The target is an Lrp/AsnC family transcriptional regulator from Alphaproteobacteria.

Target sequence: MREKKSTEFAPLDEKDRRILRSLQEDGRMSHLALAEKVNLSATPCVRRVRRLEEEGFIRQYAAAVDPRAAGFNVCVIVMMKLSAKTRQAAEKFTAAIAKVKAVSECHSLSGRYDYLCKVYARDVAEFESLVMSDLSQLPGLMDMESFFILSSPVDARGVPV

Starting minibinder sequence: SRIRAIAHRLQIHLGGTLLDLYNNPGDPALIQEARDYIEKAQEAIEEARDDPEVVESLRREIAPARRLLREVEAQN

The two are predicted to dock like this:
């Protein structure tokens, strides 16, 4: 078995995995309910949760807002291509796109496009306005394609621990 | 370039119309709107003949839109 020689923490055991799975489904679950669900007493359960937080297995707790309920009726995947493939071009682009609040995700890609972005808007007209005012002005942008999300049968499920 | 911007604007409008059709598949006004944008995209393909990336992008957008229209029209 190959070990990660630089790791500072123990590998996840099955109790840890059950804790992570439970919290991915309900991040507000009380420690008492969590302990019962994973068959631990309260003190060892709290200790494990704190360790998972301190070691970085749990990065944050955040609400998952329903975009449609909040008035965001359009979600668009925008593929972007830069004219130059240099580190400097990438740094200028990423600094600029970080300021566009409508961009909920931005990922650098291998392949023919350089970035994939997920953009929320209230309607198509607002999305078009965002393209004209914010996205098309991004430094080094050569090409842009937009793919409207029609439905999301699986959405933000997390990782399979 | 100007043709790339025109093509992207057509993508936005066609995508928005297809989203509306996805949510309202029998609406005759949306069906006609989709046909109109497909026609405009075909015209843009002719204008963009010297830019194969734009032509391919527009063709990729038109094909699924036409398939959806055929499916919707076959049900009606």
């Amino acid at each position: 078995m190959r070990e990660k020689k630089s790791t500072e923490f123990a590998p996840l055991d099955e109790k840890d995995r059950r804790i992570l799975r439970s919290l991915q489904e309900d991040g507000r679950m009380s420690h008492l309910a969590l302990a019962e669900k994973v068959n631990l007493s309260a003190t060892p359960c709290v200790r494990r949760v704190r360790r998972l937080e301190e070691e970085g297995f749990i990065r944050q707790y955040a609400a998952a807002v329903d975009p449609r309920a909040a008035g965001f009726n359009v979600c668009v995947i925008v593929m972007m291509k830069l004219s130059a493939k240099t580190r400097q071009a990438a740094e200028k682009f990423t600094a600029a796109i970080a300021k566009v609040k409508a961009v909920s995700e931005c990922h650098s890609l291998s392949g023919r496009y350089d970035y994939l972005c997920k953009v929320y808007a209230r309607d198509v007209a607002e999305f078009e306005s965002l393209v004209m005012s914010d996205l098309s002005q991004l430094p080094g942008l050569m090409d842009m394609e937009s793919f409207f999300i029609l439905s999301s049968p699986v959405d933000a499920r997390g990782v399979p621990v | 370039s100007r043709i790339r911007a025109i093509a992207h604007r057509l993508q936005i409008h066609l995508g928005g119309t297809l989203l509306d059709l996805y949510n309202n598949p029998g609406d005759p006004a949306l069906i006609q709107e989709a046909r109109d944008y497909i026609e405009k995209a075909q015209e843009a393909i002719e204008e963009a003949r010297d830019d194969p990336e734009v032509v391919e992008s527009l063709r990729r957008e038109i094909a699924p839109a036409r398939r959806l229209l055929r499916e919707v029209e076959a049900q009606n």

All structures and binding effects described here are computed, and however reasonable they seem, none has been measured.

## Round 1: position 53

Glu53→Asp, in the binder's third helix, is predicted to be neutral. Glutamate sits near a like charge, the target's Asp143, whereas the shorter aspartate forms a salt bridge with the target's Arg112. The better charge pairing brings no clear benefit, and the starting design remains the reference, the best design so far.

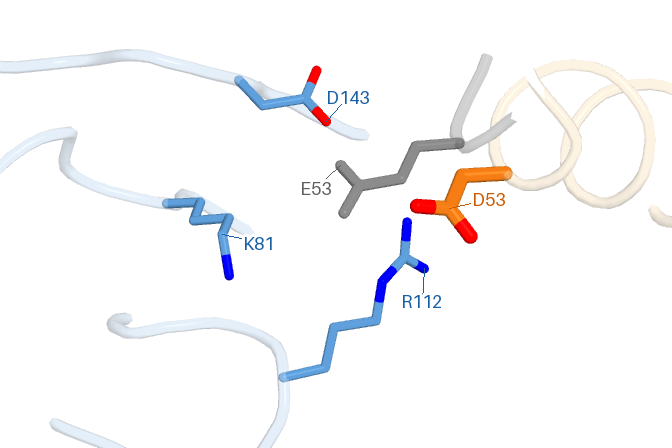
Glu53→Asp near target Lys81, Arg112 and Asp143, with the old side chain gray, the new one orange and target residues blue. In every panel, a dashed line is a polar contact in that particular model; the text goes by what most predictions agree on, which may be fewer bonds.

## Round 2: positions 4 and 15

Arg4→Glu + Gly15→Tyr, both in the first helix, is expected to hurt. In the reference, Arg4 pairs with target Asp143 and Gly15 grazes target Phe148. The variant cannot be placed confidently on the target. Charge reversal, crowding by tyrosine or both could be responsible.

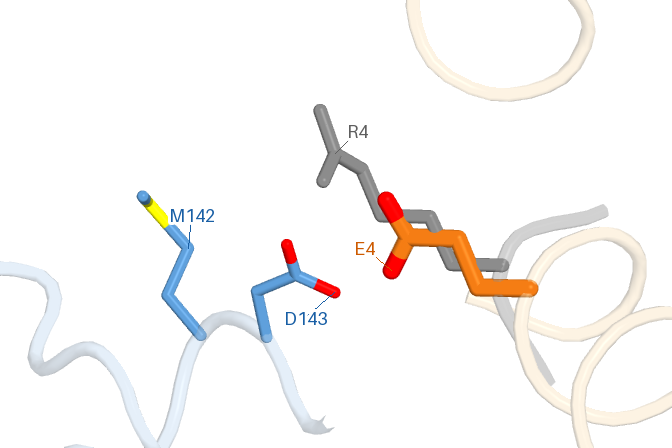
Arg4→Glu beside target Met142 and Asp143.

## Round 3: position 12

Ile12→Leu is predicted to weaken binding. Ile12, in the first helix, rests against a hydrophobic patch formed by the target's Phe127, Val131 and Phe148. Leucine is similarly nonpolar but branches farther from the backbone, and it yields no reliable binding mode. The patch appears sensitive to shape.

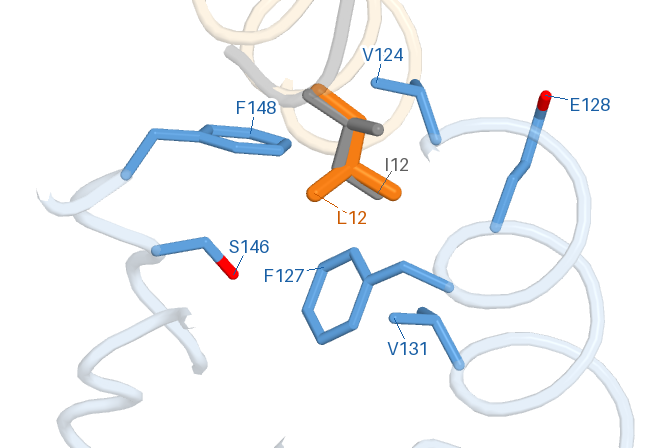
Ile12→Leu among target Phe127, Val131 and Phe148.

## Round 4: positions 12, 15 and 57

Ile12→Trp + Gly15→Leu + Ser57→Arg is a predicted loss. It adds bulk at the hydrophobic patch and replaces the third-helix serine that hydrogen-bonds to target Glu145. The modelled complex is uncertain. Overpacking is plausible, but no single substitution can be blamed.

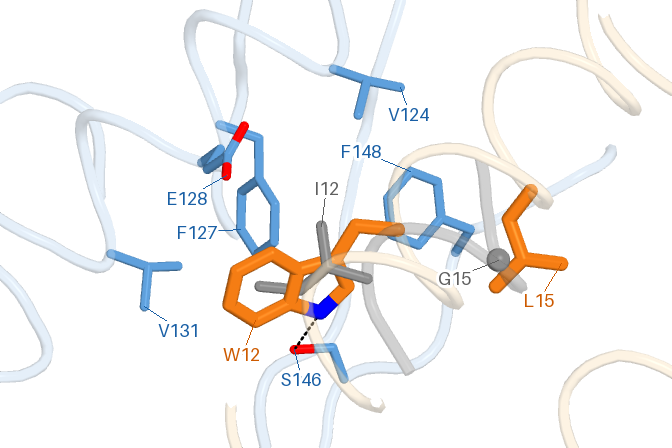
Ile12→Trp + Gly15→Leu near target Phe127, Val131 and Phe148.

## Round 5: positions 12 and 22

Ile12→Ser + Tyr22→Ile is predicted to be harmful, and no dependable complex emerges. Serine offers the hydrophobic patch little nonpolar surface. Isoleucine lacks the ring and hydroxyl of first-helix Tyr22, which lies against target Leu150 and Ser151 and hydrogen-bonds to the latter. Either change could be costly.

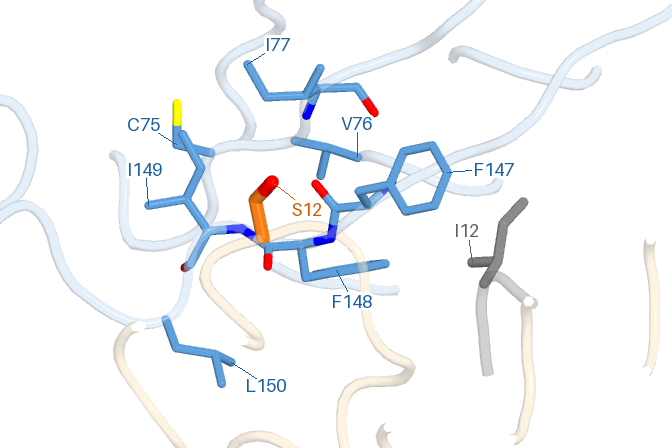
Ile12→Ser, with the variant overlaid on the earlier design's pose and target residues including Phe147, Phe148 and Leu150 drawn.

## Round 6: position 57

Ser57→Lys is predicted to strengthen binding. In place of serine's hydrogen bond to target Glu145, lysine lies along that residue and forms a salt bridge with target Asp143. A long, positive side chain seems to suit this acidic strand. The binder's Glu53 also pairs with target Arg112, and its Arg60 no longer sits close to that like charge. This variant becomes the reference.

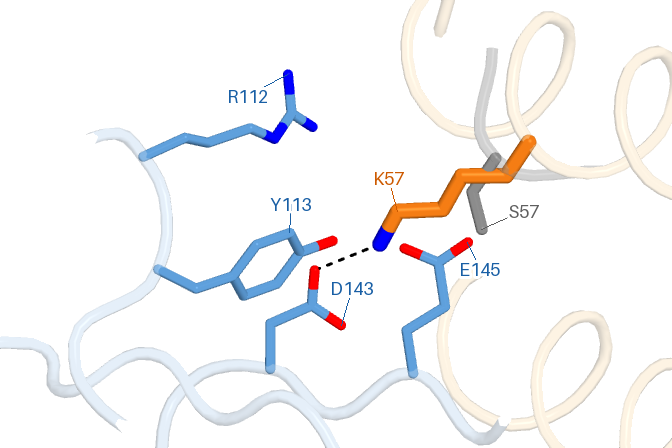
Ser57→Lys near target Arg112, Asp143 and Glu145.

## Round 7: positions 18 and 19

Leu18→Ile + Leu19→Val is predicted to be deleterious. Both first-helix leucines meet the target's Leu150, Leu19 firmly and Leu18 only lightly. The variant's placement is uncertain. Valine has less reach, and both replacements branch near the backbone, which helices tend to disfavor, so packing or helix stability may suffer.

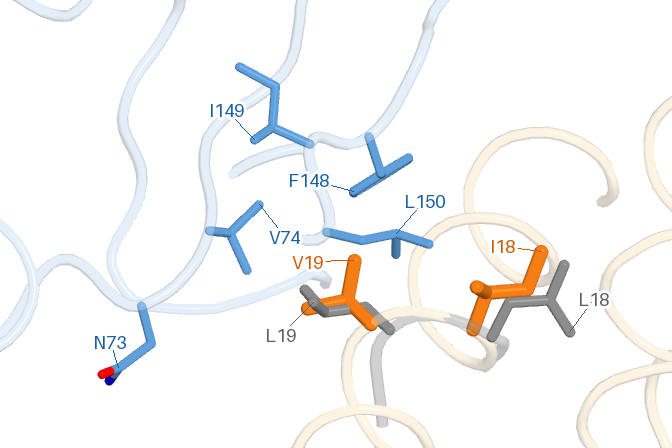
Leu18→Ile + Leu19→Val near target Phe148, Ile149 and Leu150.

## Round 8: positions 9 and 15

Arg9→Ile + Gly15→Lys brings a large predicted loss. In the reference, first-helix Arg9 forms a salt bridge with target Glu128 and leans on target Met132. Isoleucine cannot make that bridge, while lysine adds bulk and charge beside target Phe148. With no trustworthy model of the complex, both explanations stay open.

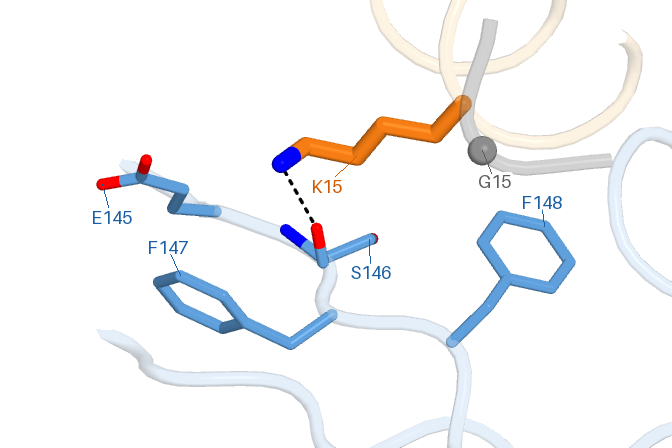
Gly15→Lys near target Phe147 and Phe148.

## Round 9: positions 16, 53 and 57

Gly16→Phe + Glu53→Tyr + Lys57→His is expected to hurt badly. A ring replaces a first-helix glycine that skims target Val124 and Phe148. The other substitutions remove the charged partners of target Arg112 and Asp143. No convincing binding mode is found, perhaps because crowding compounds the loss of salt bridges.

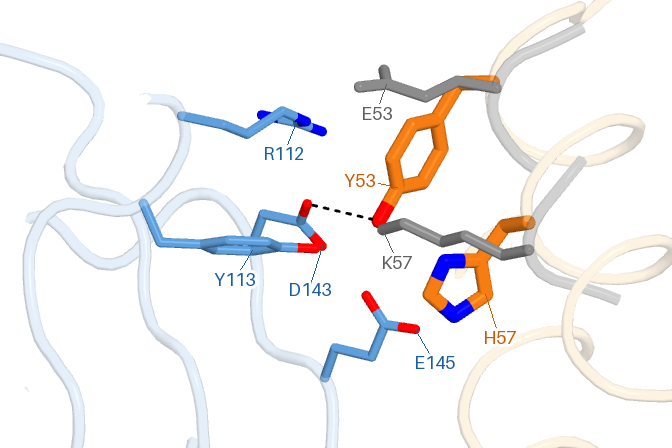
Glu53→Tyr + Lys57→His near target Arg112, Asp143 and Glu145.

## Round 10: position 57

Lys57→Ala is predicted to weaken binding. Alanine gives up the salt bridge to target Asp143 and only brushes target Glu145. Because this substitution stands alone, it supports the view that lysine's reach and charge are useful in this reference.

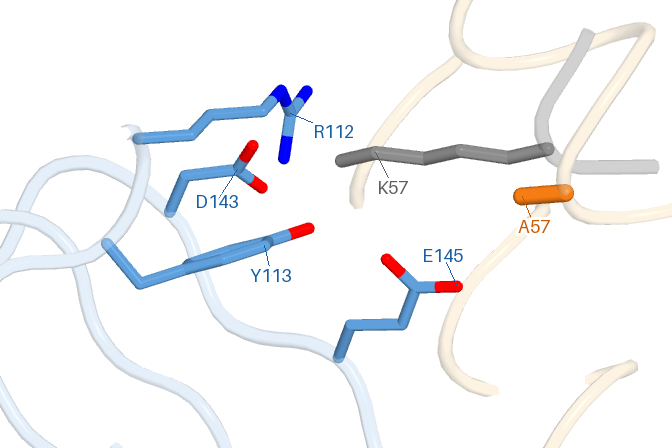
Lys57→Ala beside target Asp143 and Glu145.

## Round 11: positions 8, 15 and 16

His8→Arg + Gly15→Leu + Gly16→Val is predicted to be very harmful. First-helix His8 nestles against target Val131, Met144 and Glu145 and hydrogen-bonds to target Ser146. The variant has no credible placement. Arginine may not fit the ring's site, and larger residues at the glycine positions may hold the helix away from target Phe148.

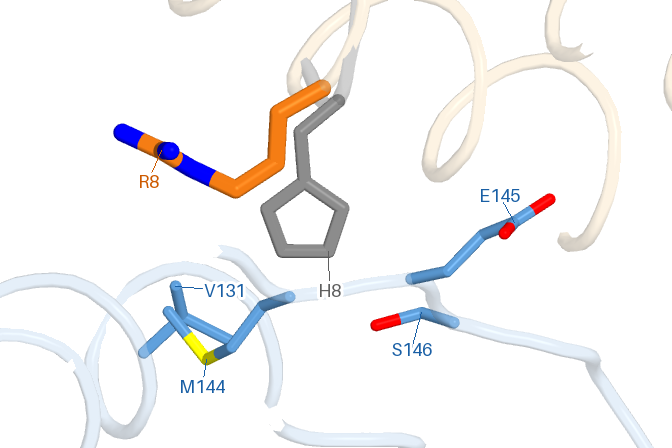
His8→Arg, with the variant overlaid on the earlier design's pose, near target Val131, Met144, Glu145 and Ser146.

## Round 12: positions 18, 53 and 57

Leu18→Ile + Glu53→Asp + Lys57→Ala is a predicted loss. Ile18 makes fuller contact with target Leu150, but neither Asp53 nor Ala57 keeps a lasting hold on the target. The binder's His8 and Gln11 also lose contact with target Glu145. The outcome fits that of Lys57→Ala alone, though the other substitutions may contribute.

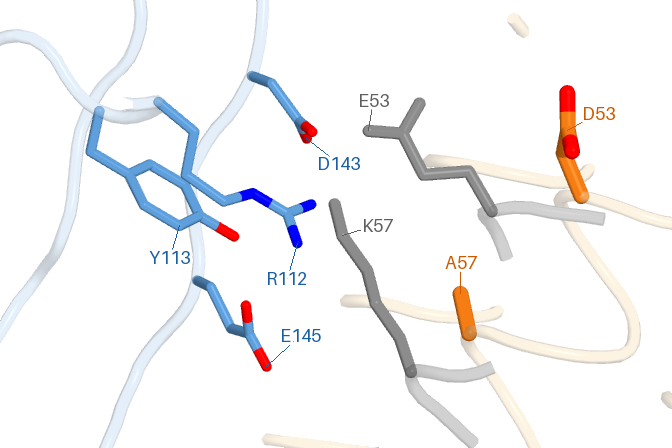
Glu53→Asp + Lys57→Ala near target Arg112, Asp143 and Glu145.

## Round 13: position 61

Glu61→His is expected to help. This third-helix glutamate has no stable contact with the target, whereas histidine hydrogen-bonds to target Glu145 and packs against both it and target Phe147. A polar ring plausibly suits adjoining acidic and aromatic residues. Elsewhere, the binder's Leu18 settles onto target Leu150, although its Gln11 loses a hydrogen bond to Glu145 and its Arg60 again approaches target Arg112. The substitution is carried forward.

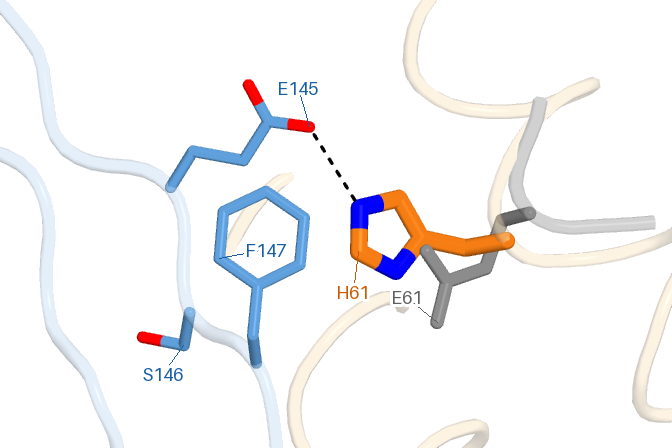
Glu61→His beside target Glu145, Ser146 and Phe147.

## Round 14: position 53

Glu53→Asp is predicted to be harmless but no improvement. In the current reference, Glu53 lies near target Asp143 and no longer pairs with target Arg112. Aspartate restores that salt bridge yet stays close to Asp143, so attraction and repulsion may offset each other. The reference is unchanged.

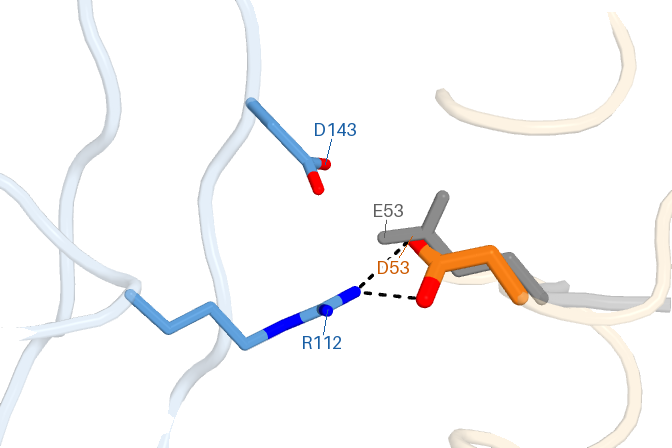
Glu53→Asp near target Arg112 and Asp143.

## Round 15: positions 53 and 64

Glu53→Asp + Pro64→Gly gives a predicted gain. Asp53 makes the same contacts as in the preceding round, which points to Gly64 as the difference, at least alongside aspartate. Neither proline nor glycine there steadily touches the target, so the effect may act through the third helix's backbone. The binder's Tyr22 regains its hydrogen bond to target Ser151, while its Leu18 loosens from target Leu150. Both substitutions enter the reference.

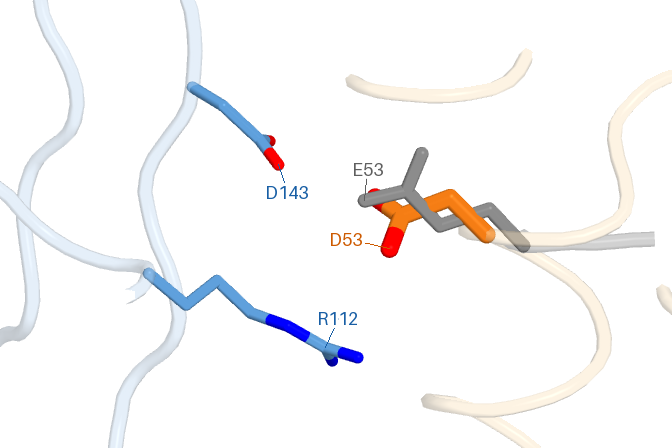
Glu53→Asp with target Arg112 and Asp143.

## Round 16: positions 33, 35 and 57

Glu33→Ala + Arg35→Tyr + Lys57→Ala is predicted to be beneficial. Positions 33 and 35, in the second helix, have no lasting target contact before or after, and Ala57 again forfeits the salt bridge to target Asp143. The binder's Gln11 gains packing against target Glu145, and its Asp53 is no longer close to Asp143. These shifts do not clearly explain the result, but lysine is evidently dispensable in this setting. All three substitutions are kept.

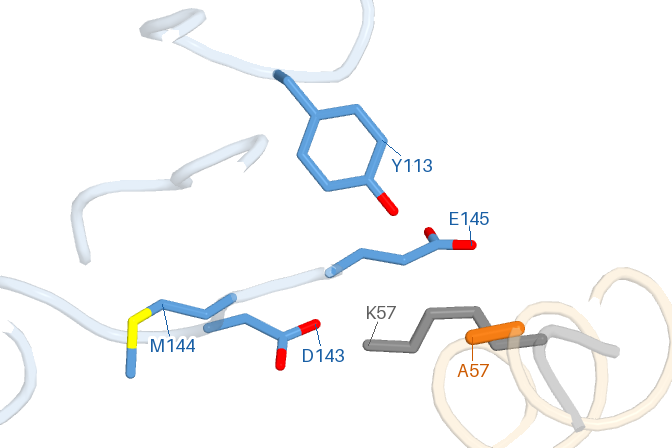
Lys57→Ala near target Asp143 and Glu145.

## Round 17: positions 57 and 61

Ala57→Ser + His61→Ser is predicted to weaken binding sharply. Ser57 hydrogen-bonds to target Glu145, but Ser61 loses histidine's hold on target Glu145 and Phe147. The binder's Gln11 also loses its packing against Glu145 and its hydrogen bond to the backbone of target Ser146. Removal of the ring is the likelier cause, although this pair does not isolate it.

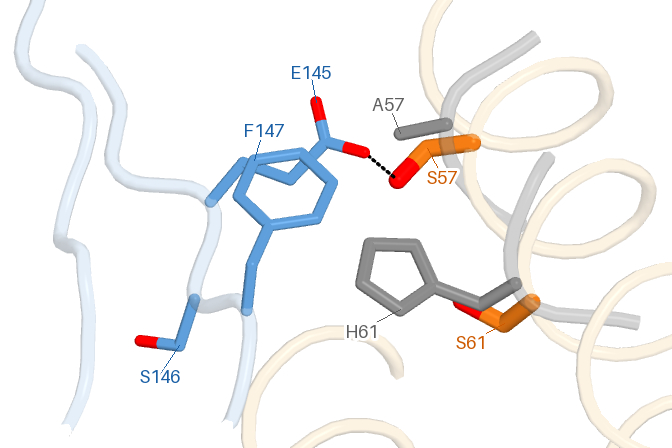
Ala57→Ser + His61→Ser beside target Glu145, Ser146 and Phe147.

## What the predictions favor

The best design comes from round 16 and carries Glu33→Ala + Arg35→Tyr + Glu53→Asp + Ser57→Ala + Glu61→His + Pro64→Gly. It is predicted to bind far better than the starting design, with a confidently modelled interface.

Final sequence: SRIRAIAHRLQIHLGGTLLDLYNNPGDPALIQAAYDYIEKAQEAIEEARDDPDVVEALRRHIAGARRLLREVEAQN

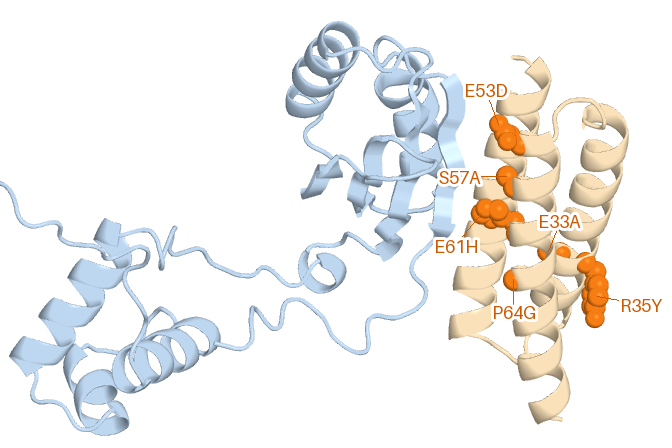
The final complex, with the target pale blue, the binder pale orange and side chains that differ from the start as orange spheres.

On the binder's first helix, the predictions favor keeping the original side chains. Ile12 fits the target's Phe127, Val131 and Phe148, where even leucine is a predicted loss. Nonpolar Leu19 and aromatic Tyr22 cover target Leu150. Polar partners surround this packing: Arg4 for target Asp143, His8 and Gln11 for target Ser146, and His13 for target Glu128. Every variant enlarging Gly15 or Gly16 fares worse, though always with other substitutions present.

On the third helix, the predictions favor histidine at position 61, whose ring serves both Glu145 and Phe147 of the target. Acidic Asp53 and Glu56 pair with target Arg112, while basic Arg60 pairs with Glu145 and hydrogen-bonds to target Tyr113. Glycine is preferred to proline at position 64, and the value of lysine at position 57 depends on the rest of the design.

The changes to avoid are reshaping Ile12 and, more tentatively, crowding the glycines or shrinking His61. A new salt bridge alone does not ensure a predicted gain.